# A minibinder against the hydrogenase assembly chaperone HybE

The target is HybE, a [NiFe]-hydrogenase assembly chaperone from Oceanospirillales: MSDQHPGFSLNPSPVLEKVFNEVLEQRMQDMPLINRRVAVEAVGFEEWEGHWLGVLITPWFINLLLLRKDGSPWPQLELGKGNEINIAFPQGVYRFSPREETGVGRYLCCSLMSPLQEIKSHEEARGLALDVMRVIRQLPVVQLDSQDAAQTTACRA

The starting design is a 66-residue minibinder: SFNYRRALREDPELRRAVEELVREGEITVIERPRGLAIIRFRDGTQFIVVSERQLRRVLEEARRSR

Predicted starting complex, target first:
Amino acid sequence: MSDQHPGFSLNPSPVLEKVFNEVLEQRMQDMPLINRRVAVEAVGFEEWEGHWLGVLITPWFINLLLLRKDGSPWPQLELGKGNEINIAFPQGVYRFSPREETGVGRYLCCSLMSPLQEIKSHEEARGLALDVMRVIRQLPVVQLDSQDAAQTTACRA
Amino acid sequence: SFNYRRALREDPELRRAVEELVREGEITVIERPRGLAIIRFRDGTQFIVVSERQLRRVLEEARRSR
């Protein structure tokens, strides 16, 4: 197993929110692209394939995160360009980048939006996060029909 | 908020760029409820598109992959 960090035995949402609020307070308050209408929130974190998958909202990004569950097999992550990992989801393959944050360890990140100048409220950010989670978790049956319909007019007749 | 169909309807140049890449087989677009879209590249990797800015970046990456 990787020795980078032990992983999370419990839902990582409280830790993510604590750590990224500390980042906001300590490092990001002066940055020009902070959206003050948006707060730090971990949305939809649940187990997926033995790990934790969810969306992290901050005033400066909305990202899909995959975090190690404690004790689960986990690749050794290397930071930097060229170390992206392709992760297969039921509806397709998404490219994740290794990231690291003190208090969280190394994790996989798929950027969705940065900066957040277009987001007008936290409720909008949360709605987007929930919509992304619906896409990435791929609900049965409806997902298959929607894919066919999304290319053209829905329904057979 | 962002809506894929509306973005293309309101920006003919953007729509044309998407249609060209689809015609060339460089991307496939899979529309999802509430204005989201997935863009799949020829190599199978995908992006969830949640803003016009992101859409433009994804299209630019697709062009560089040609």

The site on HybE comprises a strand around Val93 and Tyr94, a stretch from Ser111 to Pro115, and a helix carrying Leu128, Asp131, Val132 and Val135. The binder lays its third strand alongside Val93 and presents the face of its sheet to that helix. Every structure and every effect on binding described here is computed, not measured.

## The third helix and the sheet

The first mutant, with arginine in place of the binder's Gln54, is predicted to bind the target better. On the third helix, glutamine only grazes HybE's Ser111 and Leu112, whereas the longer arginine hydrogen-bonds to the Ser111 backbone. The binder's Ile48 also gains packing against Leu112, so the swap may help seat the neighboring sheet. This becomes the working design.

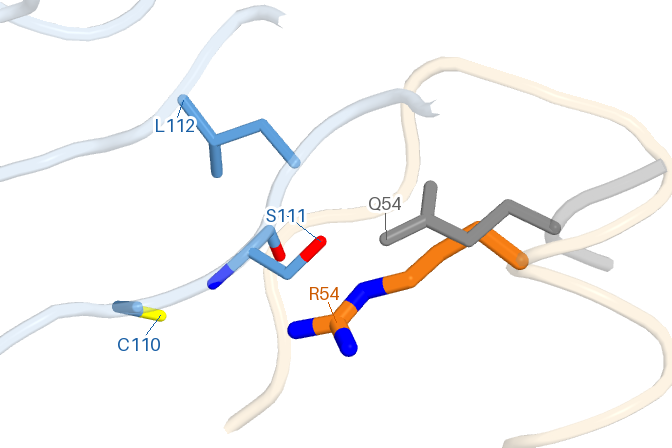
Arginine in place of Gln54 near target Cys110, Ser111 and Leu112, with the old side chain gray, the new one orange and the target blue. Throughout, dashed lines are the polar contacts of just the one model drawn; the text follows the consensus of the predictions, so the two can differ.

With proline in place of Arg54, predicted binding is far weaker than in the working design. The hydrogen bond to target Ser111 disappears and proline only brushes Leu112. The binder shifts, losing both its Ile48 packing on Leu112 and its Glu61 salt bridge to target Arg95. Proline lacks a backbone NH and may distort the helix.

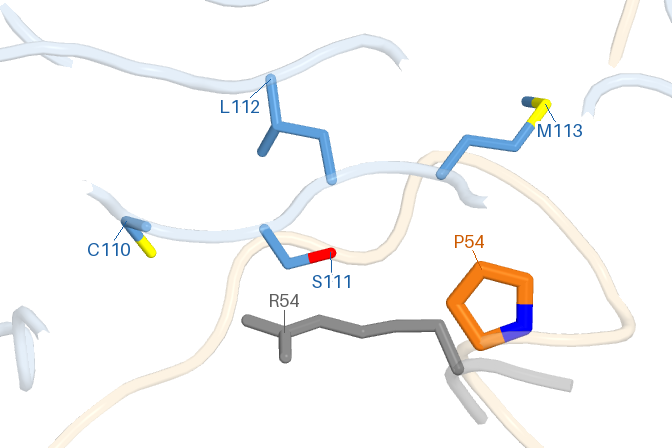
Proline in place of Arg54, with target Cys110 through Met113.

With phenylalanine in place of the binder's Gln46, the predicted hold on the target loosens sharply. This third-strand glutamine hydrogen-bonds to HybE's Gln91 backbone and to Tyr94, while its main chain pairs with Val93. Phenylalanine cannot make polar side-chain bonds, a plausible cause, but the mutant has no reliable pose to inspect.

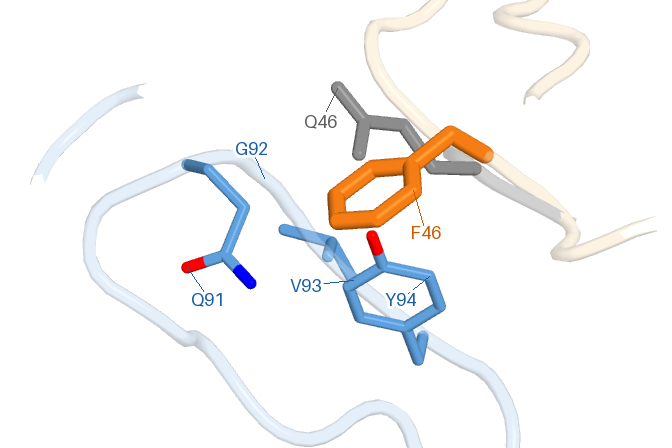
Phenylalanine in place of Gln46, laid onto the earlier design's pose beside target Gln91 through Tyr94.

Glycine in place of the binder's Arg54 sends predicted binding far down. Glycine makes no lasting contact and the pose moves, although the binder's Arg34 picks up packing on target Asp131. The original glutamine also lacked the Ser111 bond, so I suspect part of the cost is that glycine, like proline, suits a helix poorly. Arginine stays.

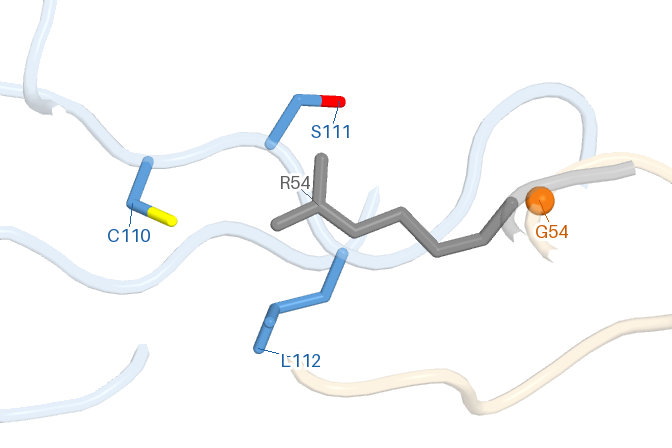
Glycine in place of Arg54, with target Cys110, Ser111 and Leu112.

The mutant with phenylalanine in place of Ile38 is expected to grip much less tightly. From the binder's second strand, isoleucine rests against Val135 on the target helix. An aromatic ring may be too bulky for that space, though the mutant's placement is too uncertain to show a clash.

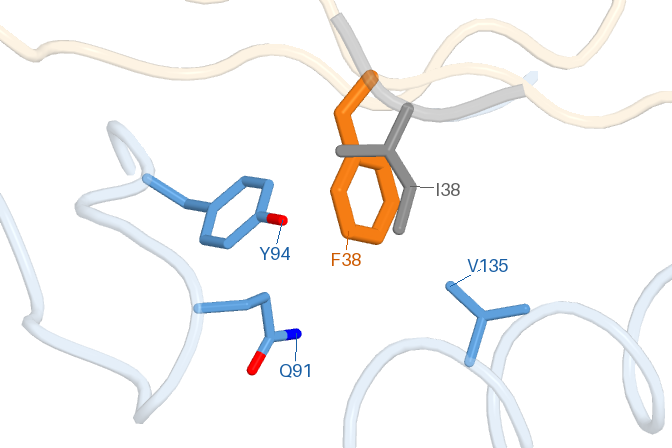
Phenylalanine in place of Ile38, with target Gln91, Tyr94 and Val135.

Isoleucine in place of the binder's Thr45 gives a mutant that is predicted to bind better. On the third strand, threonine scarcely reaches HybE's Val93, while isoleucine packs against Asn86, Val93 and Arg95. It keeps the beta branching that strands favor and adds nonpolar surface, which presumably suits the valine and the aliphatic stem of the arginine. The binder's Arg34 also gains packing on target Asp131. The working design now carries Ile45 and Arg54.

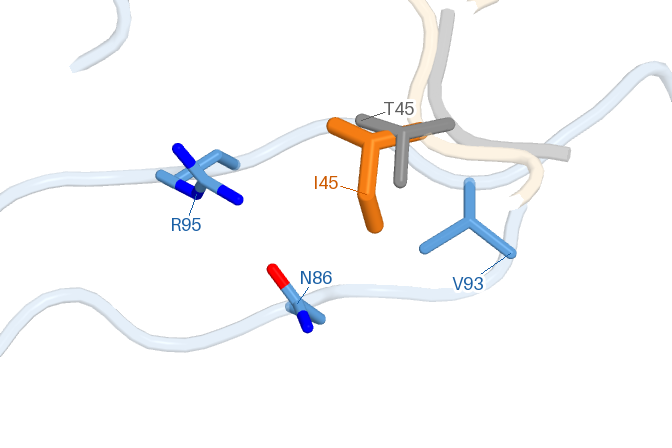
Isoleucine in place of Thr45, with target Asn86, Val93 and Arg95.

## The second helix and the first and third strands

With threonine in place of Val22, the predicted association is about as strong as in the working design. Neither residue makes a persistent target contact from the binder's second helix, so the added hydroxyl has no evident partner on HybE. Valine is kept.

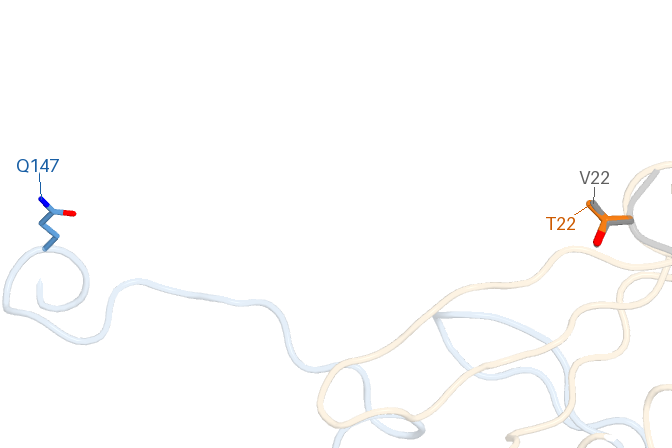
Threonine in place of Val22, with target Gln147.

With leucine in place of the binder's Ile27, the modelled hold is essentially unchanged. This first-strand position stays clear of the target with either isomer, and the swap is not carried forward.

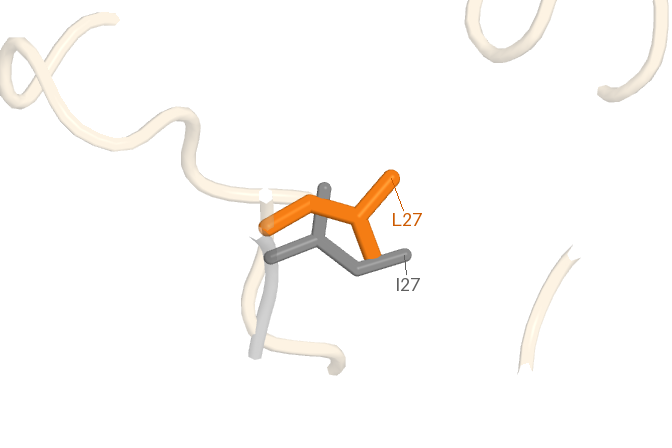
Leucine in place of Ile27, with no target residue close enough to draw.

Phenylalanine in place of Gln46, now alongside the binder's Ile45, brings computed binding far down again. This time there is a pose to read. The ring lies against target Gln91 through Tyr94 and the main-chain pairing with Val93 survives, but the hydrogen bonds to Gln91 and Tyr94 are gone. Packing apparently cannot replace them.

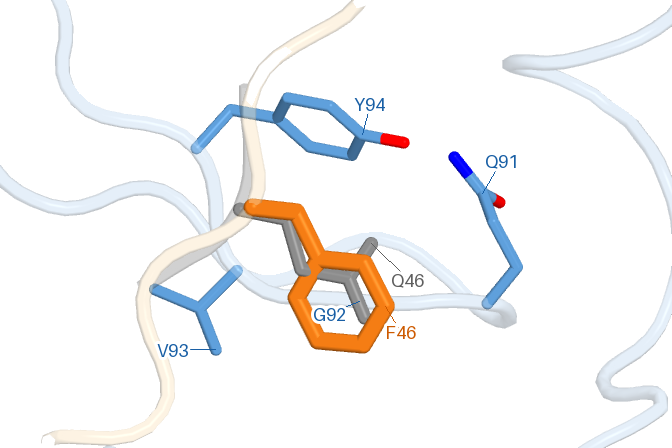
Phenylalanine in place of Gln46, with target Gln91, Gly92, Val93 and Tyr94.

The mutant with arginine in place of Thr28 is predicted to grip about as tightly as the working design. Even this long, charged side chain finds no stable partner from the binder's first strand. Ile45 loses its packing on target Val93 at no evident cost, and threonine remains.

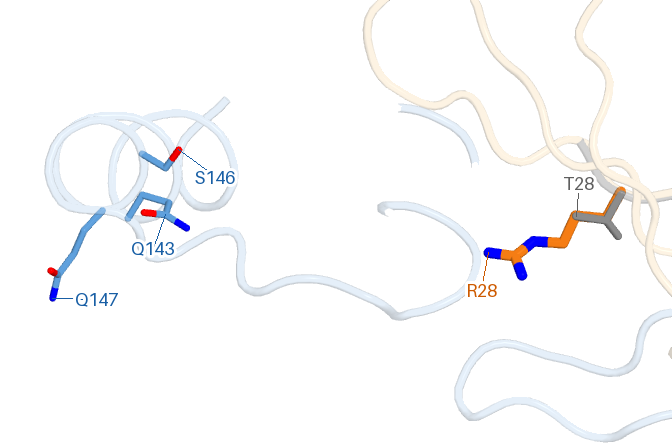
Arginine in place of Thr28, with target Gln143, Ser146 and Gln147.

Isoleucine in place of the binder's Gln46 is expected to make binding far worse. Like phenylalanine, it packs along target Gln91 through Tyr94 and preserves the Val93 pairing while giving up the other two hydrogen bonds. Two differently shaped hydrophobes share the same loss, which points to the missing amide more than to bulk. Glutamine stays.

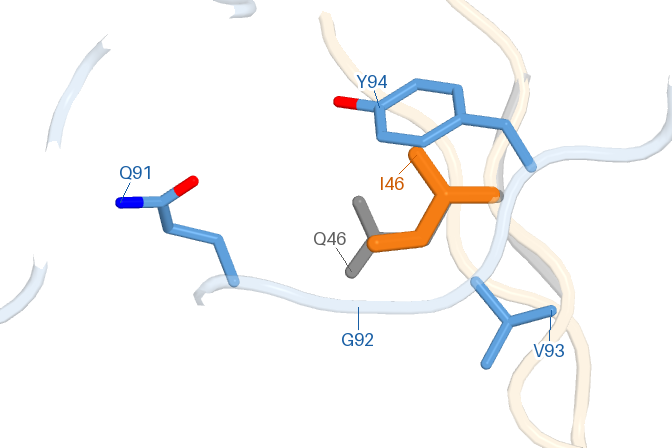
Isoleucine in place of Gln46, with target Gln91, Gly92, Val93 and Tyr94.

## The loops and the flanks of the site

With tyrosine in place of Val50, predicted binding is much weaker than in the working design. Valine sits in the loop after the binder's third strand, nestled against HybE's Leu112, Met113 and Leu128. Tyrosine probably overfills this hydrophobic patch, although no trustworthy pose emerges to confirm that.

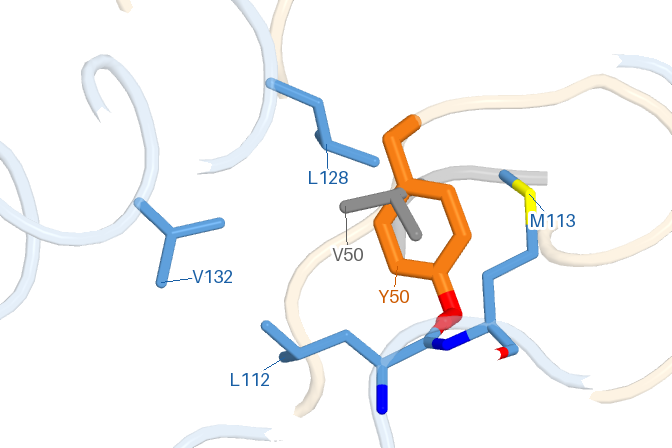
Tyrosine in place of Val50, with target Leu112, Met113, Leu128 and Val132.

With asparagine in place of the binder's Val22, the computed hold stays about the same. Like valine and threonine, asparagine does not engage the target. The binder's Ile45 slips off Val93 and its Ile48 off Leu112, yet the outcome does not reflect those losses. The working design keeps valine.

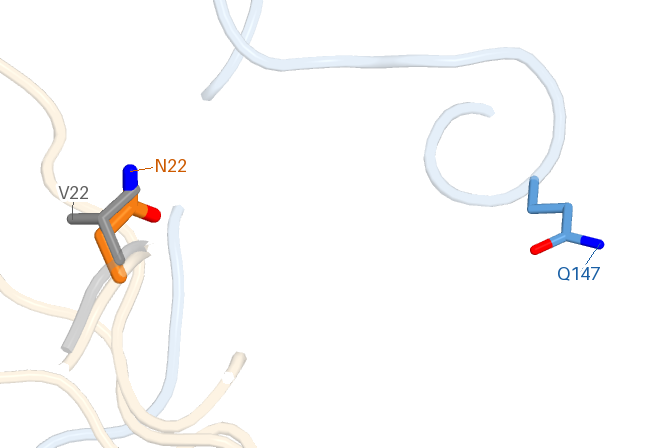
Asparagine in place of Val22, with target Gln147.

Valine in place of the binder's Thr28 leaves predicted binding roughly flat. The position still makes no regular contact with HybE. Elsewhere, the binder's Arg57 gains a hydrogen bond to the target's Ser114 backbone, without apparent benefit, and the swap is set aside.

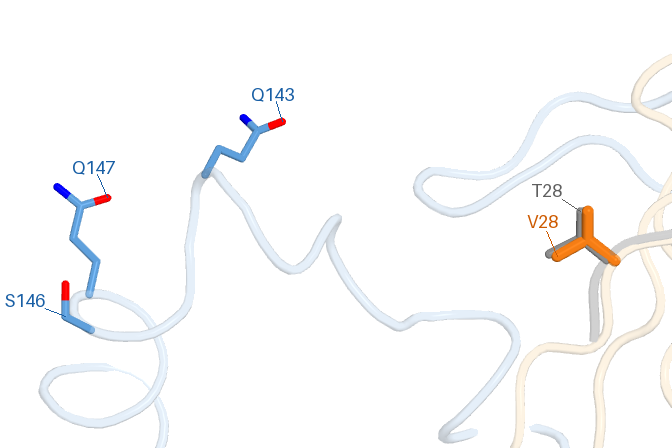
Valine in place of Thr28, with target Gln143, Ser146 and Gln147.

The mutant with alanine in place of the binder's Val50 is expected to grip less tightly. Alanine still touches target Leu128 but no longer reaches Leu112 or Met113, and a new backbone hydrogen bond from the binder's Ser1 to target Glu124 does not compensate. The loss is milder than with tyrosine, suggesting that underfilling the patch costs less than crowding it. Valine is retained.

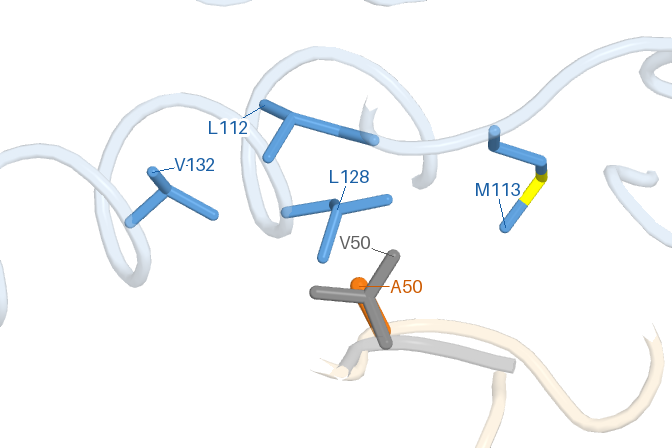
Alanine in place of Val50, with target Leu112, Met113, Leu128 and Val132.

The mutant with glutamine in place of the binder's Arg53 is predicted to bind about equally well. From the third helix, arginine packs on HybE's Pro115, whereas glutamine only skims Ser114, Pro115 and Glu118. The bond from the binder's Arg57 to the Ser114 backbone reappears. Either it offsets the lost packing or that packing matters little. Arginine is kept.

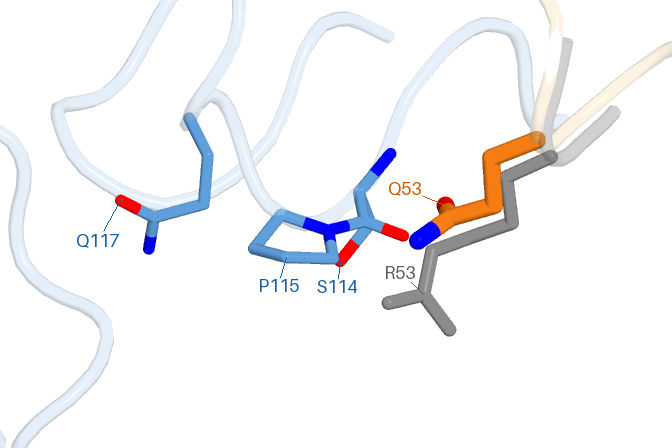
Glutamine in place of Arg53, with target Ser114, Pro115 and Gln117.

With lysine in place of the binder's Ser1, the predicted interaction is about as strong as in the working design. Serine packs on target Glu124, while lysine makes only glancing contact with Glu124 and Asp131. No salt bridge forms despite the opposite charges, perhaps because the terminus is mobile and exposed. Serine remains.

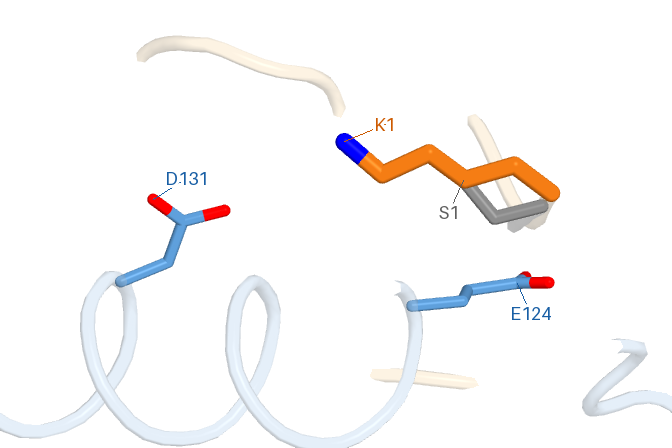
Lysine in place of Ser1, with target Glu124 and Asp131.

## The whole interface

The best design combines arginine in place of Gln54 with isoleucine in place of Thr45. It is predicted to bind far better than the start, with a confidently modelled interface: SFNYRRALREDPELRRAVEELVREGEITVIERPRGLAIIRFRDGIQFIVVSERRLRRVLEEARRSR

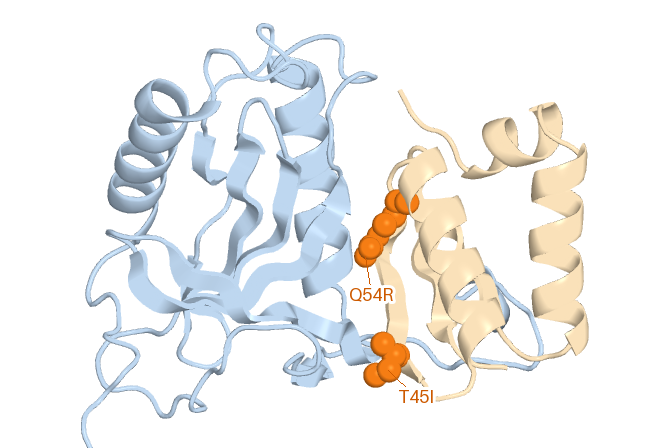
The final complex, with the target pale blue, the binder pale orange and the side chains that differ from the start as orange spheres.

The predictions favor a binder strand paired with HybE's Val93, with glutamine at binder position 46 bonding to target Gln91 and Tyr94. Next door, position 45 benefits from a branched hydrophobe over target Asn86, Val93 and Arg95. Position 54 does best with arginine, long enough to reach the target's Ser111 backbone.

The nonpolar center appears to want medium-sized aliphatic side chains: binder Ile38 on target Val135, and Val50 among Leu112, Met113 and Leu128. The binder's Ile48 packing and its salt bridges, Arg34 to Asp131 and Glu61 to Arg95, are also present, though none was tested directly. Binder positions 1, 22, 27, 28 and 53 tolerate the swaps tried. The models argue against aromatic rings at 38 or 50, a smaller residue at 50, hydrophobes at 46, and proline or glycine at 54.